Client: My target is an archaeal ArnR1-like winged helix-turn-helix domain-containing protein. The site mixes leucines and aromatic rings with lysines, arginines and glutamates. How can a minibinder cover the oily patches while accommodating the charges?

Target: MVEVGKPEGVRSKLRIYLDILRVIEEEGEAIPTHILYKANLSHDRLTSYVGDLEQRGLIAQVTRGESRVYTLTPEGRKFLKELKRAEAFLSGFGISL

Starting binder: EEEEEAKEMFKRFKKDFRRFLKEHGLDPDKFDKTFDILFDILLDDDDDDSPYDRYLRAYLLFYALAASAISAAAA

Predicted complex (target, then binder):
């Protein structure tokens, strides 16, 4: 498998976290199924990574009727914004996260 | 043991990086939470074999954060 600027392997943990955060940002409030599909994760990995993000305070679970959704916390929005900026800066040098 | 080495390298790097931010007119306190989160994520990456590789990725990423912030302010 060949990806520009990446070593052997598919995605780092940081990349996976950022993909999840991007999906939640895009949807505003994301159900777990949308995160799983759009961030291309198995169910077990989704549960683990979402749990870690929640524990770090970057996302929060909110109840909407009978559904539970995830949204970005203020800290999650700041973290994602900063990392997107750094990623864009690095991509100018051919480096990806 | 390797974790303790990585933590000591991170502490020294964070101190130097906070000084770098101050020298460029940035508030280091605004970056502390991002640093701590990124360090935890990078340290927990089991796929890498070497604390040295983790340190290099952290170094690159944190200086990219500073450079991008400086560039945005200077625009």
């Amino acid at each position: 498998m060949v990806e520009v600027g990446k070593p052997e392997g598919v995605r780092s943990k940081l990349r996976i976290y950022l993909d999840i955060l991007r999906v939640i940002e895009e949807e505003g409030e994301a159900i777990p199924t949308h995160i799983l599909y759009k961030a291309n994760l198995s169910h077990d990995r989704l549960t683990s990574y979402v749990g870690d993000l929640e524990q770090r305070g970057l996302i929060a679970q909110v109840t909407r009727g009978e559904s539970r959704v995830y949204t970005l916390t203020p800290e999650g929005r700041k973290f994602l914004k900063e990392l997107k900026r750094a990623e864009a800066f690095l991509s100018g040098f051919g480096i990806s996260l | 043991e390797e974790e303790e080495e990585a933590k000591e390298m991170f502490k020294r790097f964070k101190k130097d990086f906070r000084r770098f931010l101050k020298e460029h007119g940035l508030d280091p306190d605004k970056f502390d939470k991002t640093f701590d989160i990124l360090f935890d994520i990078l340290l927990d990456d089991d796929d890498d074999d070497s604390p040295y590789d983790r340190y290099l990725r952290a170094y690159l990423l944190f200086y990219a954060l500073a450079a991008s912030a400086i560039s945005a302010a200077a625009a």

Consultant: Every structure and outcome here is an in silico prediction, not a measurement. Initially, the binder's helix 2 lays L38 and I41 against target L14 and its neighbours, while D40 pairs with target R56. Helix 3 covers target A86, F89 and L90. Each variant is compared with the baseline, the best design so far, and swaps always refer to the binder.

Client: What does D48F/A67V do?

Consultant: It outperforms the start in silico and becomes the baseline. Loop residue 48, previously without a steady partner, now rests against target K6, and binder D45 gains a hydrogen bond to the backbone of target K13. Valine keeps alanine's contact with target F89, offering more nonpolar surface. Either swap could be responsible.

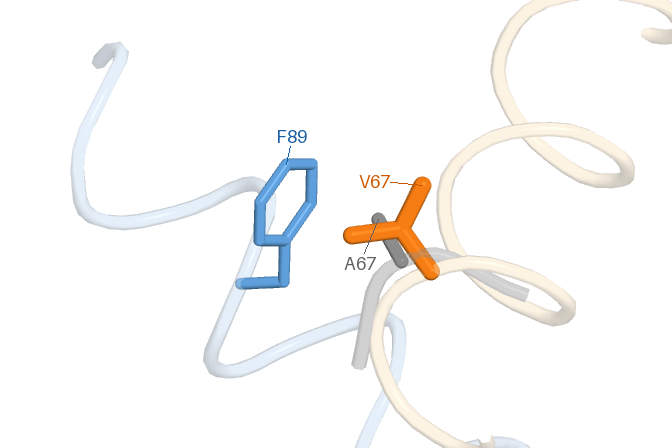
A67V beside target F89, with the old side chain gray, the new one orange and target residues blue. Here and below, any dashes link polar atoms that lie close in one sampled model; a bond that most other predictions lack is treated as absent in the text.

Client: And F31S/D47E/A69V?

Consultant: It comes out far behind in the prediction, with no reliable placement on the target. In the baseline, F31 lies against target E82, D47 forms a salt bridge with target K6, and A69 grazes target R85. Losing the ring or lengthening the acid might disturb that fit.

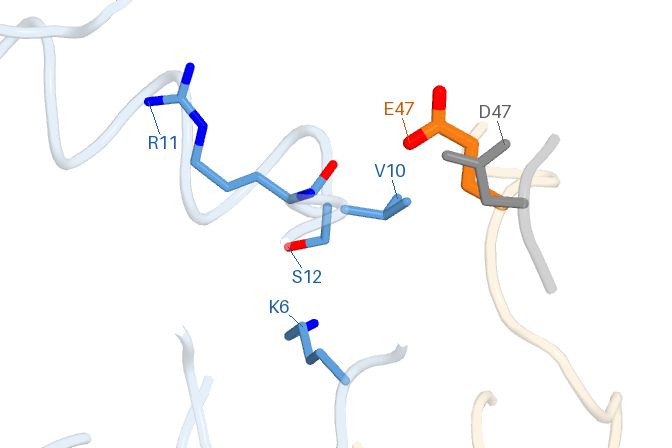
D47E with target K6, V10, R11 and S12.

Client: How about F31N/D44K/A64F?

Consultant: This variant underperforms in silico. The binder shifts, and N31 loses target E82. Reversing the charge at 44 removes the salt bridge and backbone hydrogen bond to target K13. F64 keeps target A86 but loses F89 and L90, suggesting a ring is too large there.

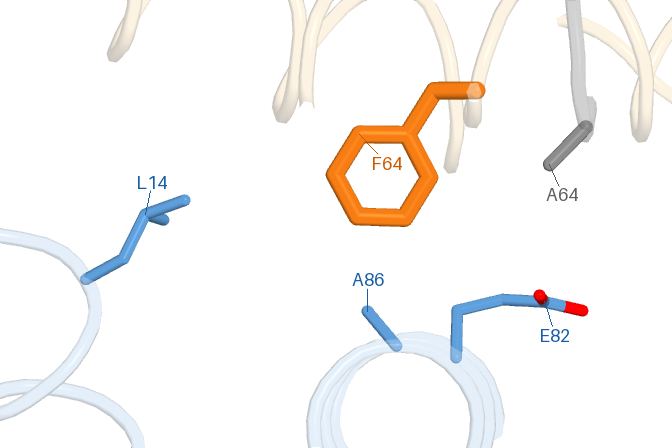
A64F with target L14, E82 and A86, the old binder laid onto the new pose.

Client: F31M/I41M/L56F?

Consultant: It underperforms badly in silico, and no convincing complex emerges. Binder I41 normally nestles against target K13, L14 and Y17, where flexible methionine may fit less well. But binder F31 also loses its ring and noncontacting L56 gains one, so the cause is unresolved.

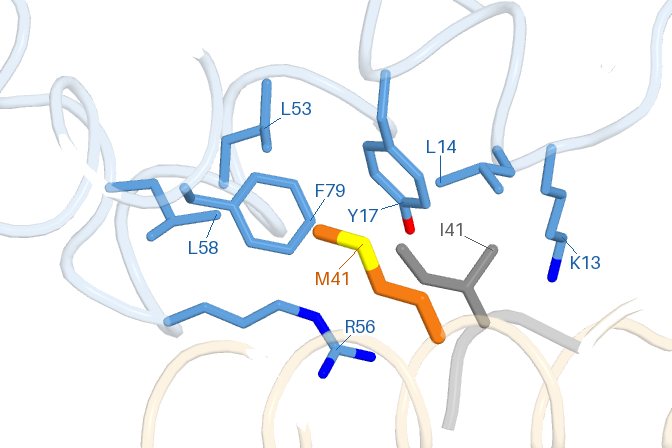
I41M with target residues including K13, L14 and Y17.

Client: What about D45G/D49E/L61Y?

Consultant: The prediction puts it behind. Glycine gives up D45's salt bridge to target K6 and hydrogen bond to target K13, a plausible cost. E49 loses a faint touch on target G5. Y61 retains target L14 and L97, although binder L38 loses target F79 and L83.

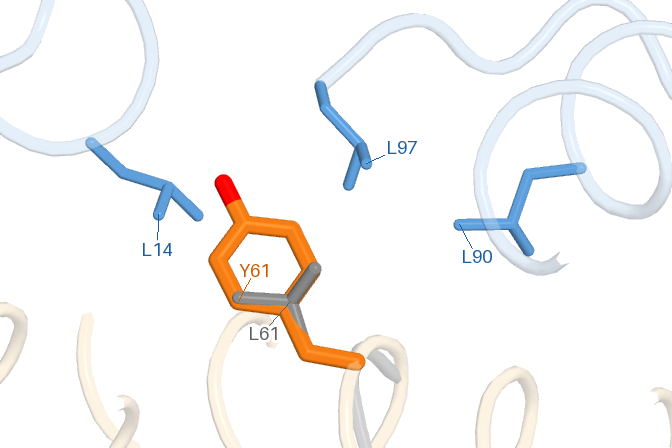
L61Y with target L14, L90 and L97.

Client: Does E5K change anything?

Consultant: It comes out about level, so the baseline stays. Neither charge at this helix 1 position makes steady contact with the target.

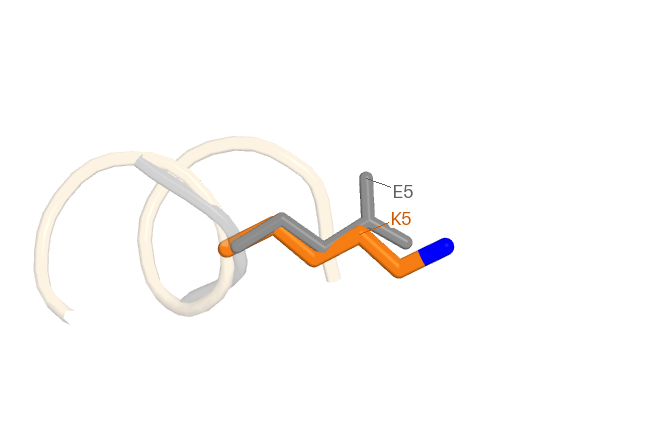
E5K, with no target residue close enough to draw.

Client: And Y63Q?

Consultant: It comes out behind in the prediction. The tyrosine on helix 3 leans on target F89, whereas glutamine finds no lasting partner. Because this swap stands alone, it is good evidence that ring-against-ring packing helps here.

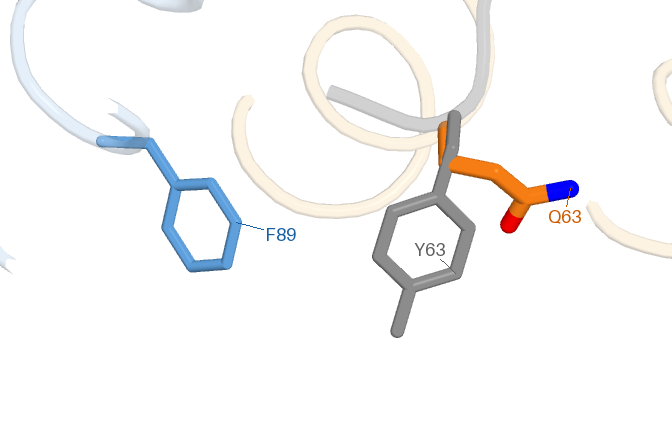
Y63Q beside target F89.

Client: Where does F31R/I41V/D47V land?

Consultant: Far behind in the prediction. V41 still touches target K13, L14 and Y17, but R31 loses target E82 despite their opposite charges. V47 touches target K6 and V10 without the former salt bridge. Binder Y63 also leaves target F89, so the disruption reaches beyond the swapped positions.

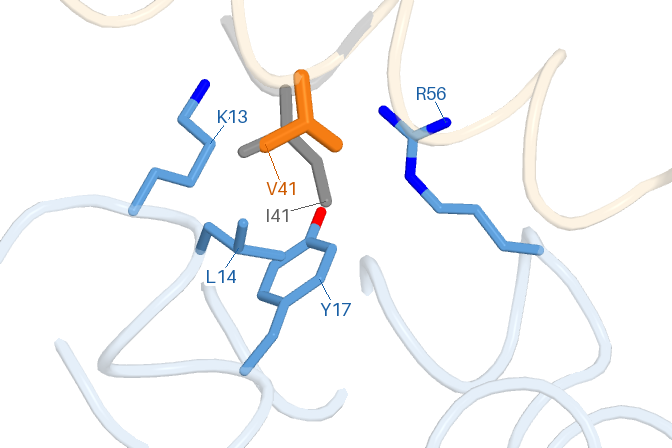
I41V with target K13, L14, Y17 and R56.

Client: What happens with K33D/S68Q/A69Y?

Consultant: In silico, it underperforms by a wide margin. D33 loses lysine's hydrogen bond to the backbone of target R56. Q68 stays on target R85, and Y69 gains a hydrogen bond to target E82, but binder L61 loses target L14. A new hydrogen bond does not guarantee a better design.

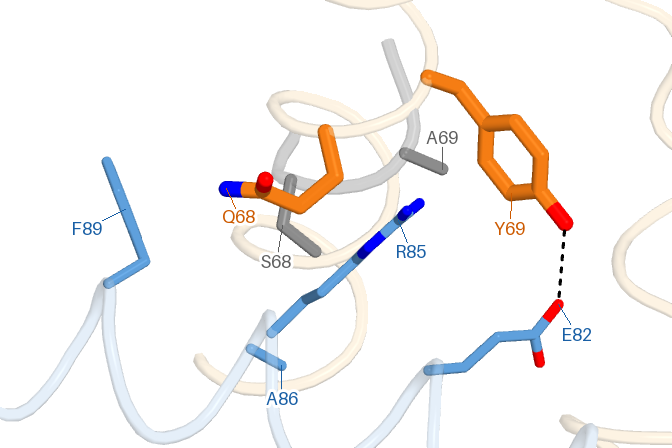
S68Q and A69Y with target E82, R85, A86 and F89.

Client: And I41F/F48E/D49L?

Consultant: This falls far behind in the prediction, without a dependable binding arrangement. A ring at 41 may crowd target L14 and Y17. The loop also trades the ring that rested on target K6 for an acid, and D49, which brushed target G5, for leucine.

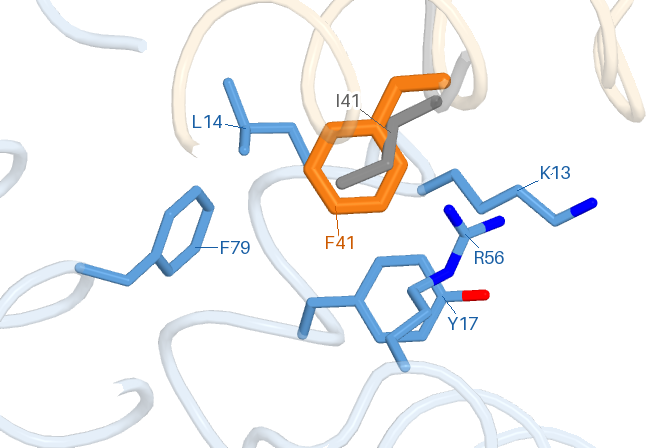
I41F with target K13, L14, Y17, R56 and F79.

Client: How does R57Y fare?

Consultant: It comes out ahead in the prediction and becomes the baseline. Arginine on helix 3 touches target L97 and hydrogen-bonds to its backbone and to target S12. Tyrosine drops the backbone bond, keeps the other contacts and adds target V4 and L14. These oily neighbours probably suit a ring better than a charge.

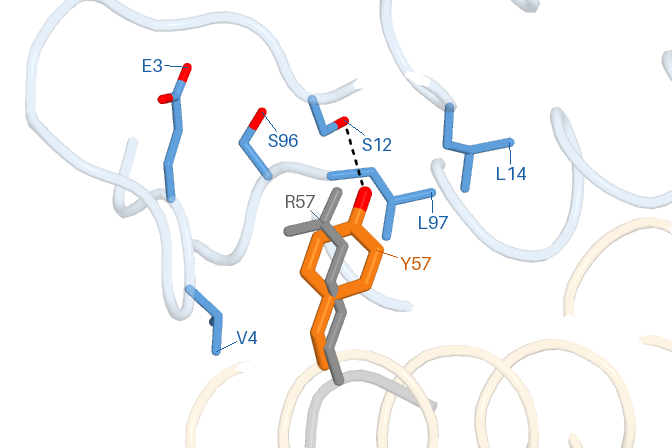
R57Y with target residues including V4, S12, L14 and L97.

Client: K33H/L38P/L56V?

Consultant: It heavily underperforms in silico, leaving the binder's position uncertain. L38 normally meets target L14, F79 and L83, and proline probably disrupts helix 2 there. The other swaps alter K33, which skims target R56 and E75, and L56, which now touches target V4.

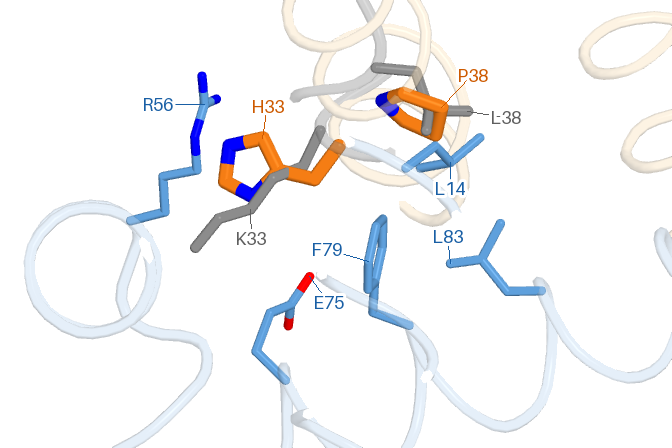
L38P and K33H with target L14, R56, E75, F79 and L83.

Client: What about E1S/L42I/Y57F?

Consultant: This one outperforms the baseline in silico and replaces it. Positions 1 and 42 have no steady target contact before or after. F57 keeps target L14 and L97 but loses V4 and the S12 hydrogen bond. The hydroxyl seems dispensable, though the contacts don't explain the gain.

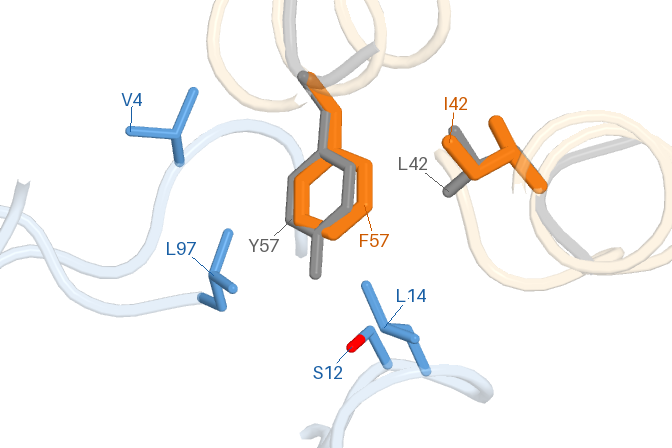
Y57F and L42I with target V4, S12, L14 and L97.

Client: And R19K?

Consultant: The prediction is essentially unchanged, and the swap isn't kept. It preserves the positive charge at a helix 1 position where neither residue engages the target.

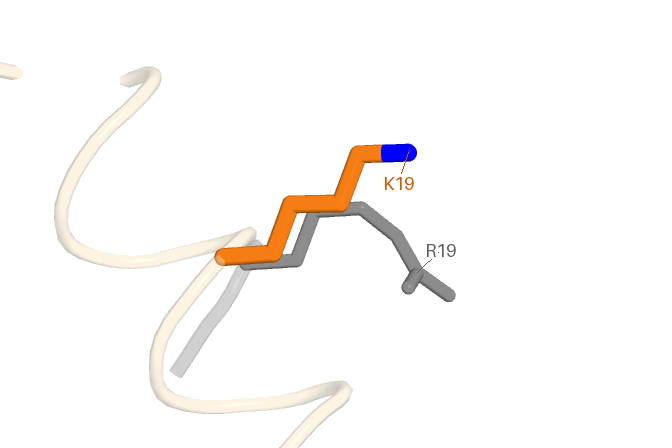
R19K, with no target residue near enough to show.

Client: How does F31I/D47N/D49E compare?

Consultant: It comes out a long way behind in the prediction. I31 loses a light touch on target E82, N47 keeps target V10, and E49 loses target P7. Binder L61 also slips off target L14. Every variant replacing F31 fares worse, perhaps because it supports the binder's fold, but none tests it alone.

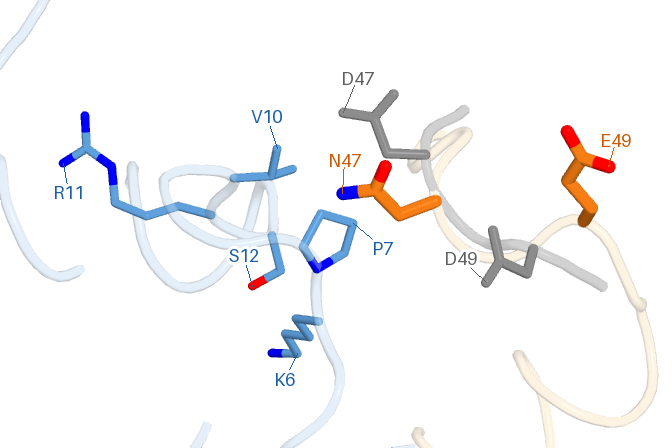
D47N and D49E with target K6, P7, V10, R11 and S12.

Client: What does L65P do?

Consultant: It underperforms severely in silico, with no trustworthy docking. Leucine sits against target E82 and A86. Proline removes that side chain and a backbone hydrogen-bond donor, probably distorting helix 3.

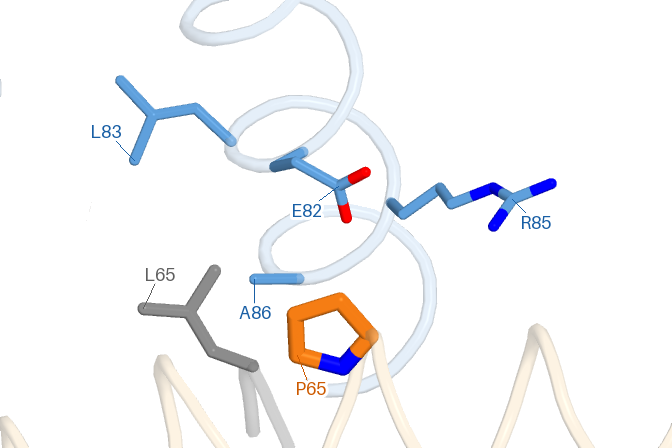
L65P with target E82, L83, R85 and A86.

Client: And K33E/L38F/A64L?

Consultant: The prediction places it far behind, again without a credible complex. Larger side chains may crowd both L38's place against target L14, F79 and L83 and A64's against target A86, F89 and L90. Binder E33 might also repel target E75, which lysine grazed.

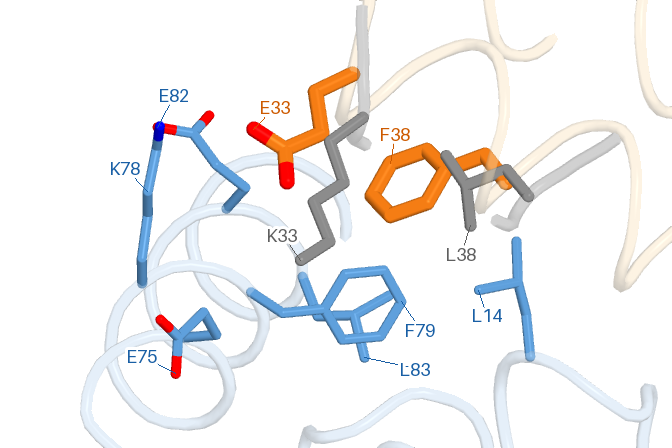
L38F and K33E with target residues including L14, E75, F79 and L83.

Client: L38V/A58L/S68T?

Consultant: It comes out ahead in the prediction and becomes the baseline. V38 keeps only target F79, while binder L65 picks up target L83. T68 adds target F89 to serine's contact with R85, plausibly through its extra methyl. Binder position 58 stays out of contact. Binder K33 regains its bond to target R56, though D45 and F48 lose target K6. No single swap can take the credit.

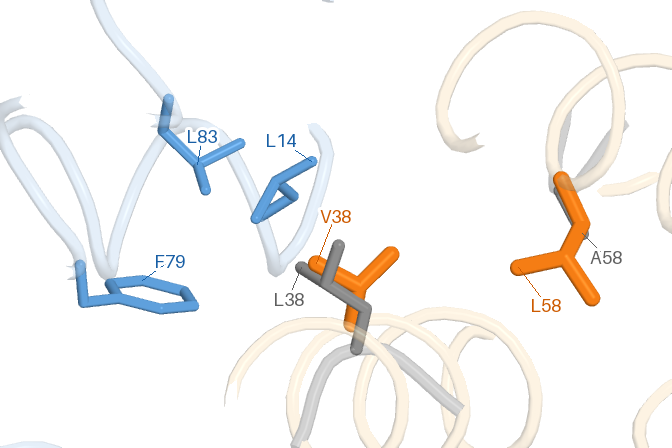
L38V and A58L with target L14, F79 and L83.

Client: And L43F?

Consultant: It underperforms in silico. Neither side chain steadily touches the target, but neighbouring binder D44 loses its salt bridge to target K13. That indirect effect may outweigh new packing against target E82 and L83.

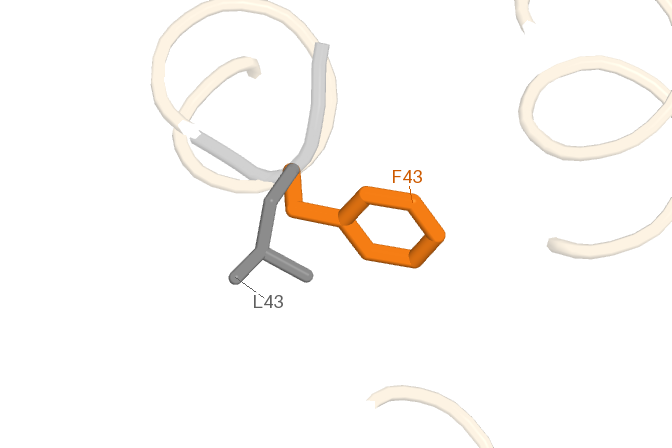
L43F, with no target residue within drawing range.

Client: Which design is best overall?

Consultant: The one carrying E1S/L38V/L42I/D48F/R57F/A58L/A67V/S68T. It far outperforms the start in silico, with a confidently predicted interface.

Final binder: SEEEEAKEMFKRFKKDFRRFLKEHGLDPDKFDKTFDIVFDIILDDDDFDSPYDRYLFLYLLFYALAVTAISAAAA

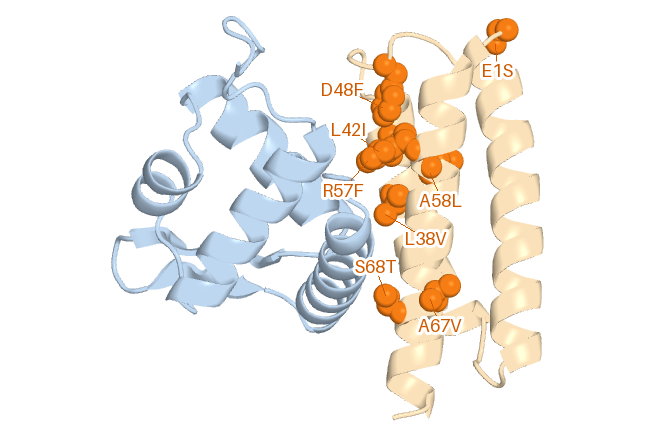
The final complex, with the target pale blue, the binder pale orange and side chains that differ from the start as orange spheres.

Client: So what does this target want?

Consultant: The predictions favor a nonpolar core on two intact helices. On binder helix 2, I37, V38 and I41 cover target L58, F79, L14 and Y17. On helix 3, they favor a ring at 57 against target L97, tyrosine at 63 against target F89, and leucine at 65. Compact A64, V67 and T68 also surround F89.

Around that core, the favored design sets acidic D40 against target R56, and D44 and D45 against target K13. Binder K30, K33 and T34 hydrogen-bond to target K78, R56 and E82, respectively.

The predictions argue most directly against proline at binder position 65, glutamine at 63 and phenylalanine at 43. More tentatively, since those swaps come in groups, keep F31 and I41, and avoid proline at 38, extra bulk at 38 or 64, acids at 33, and removing the acids facing target K13.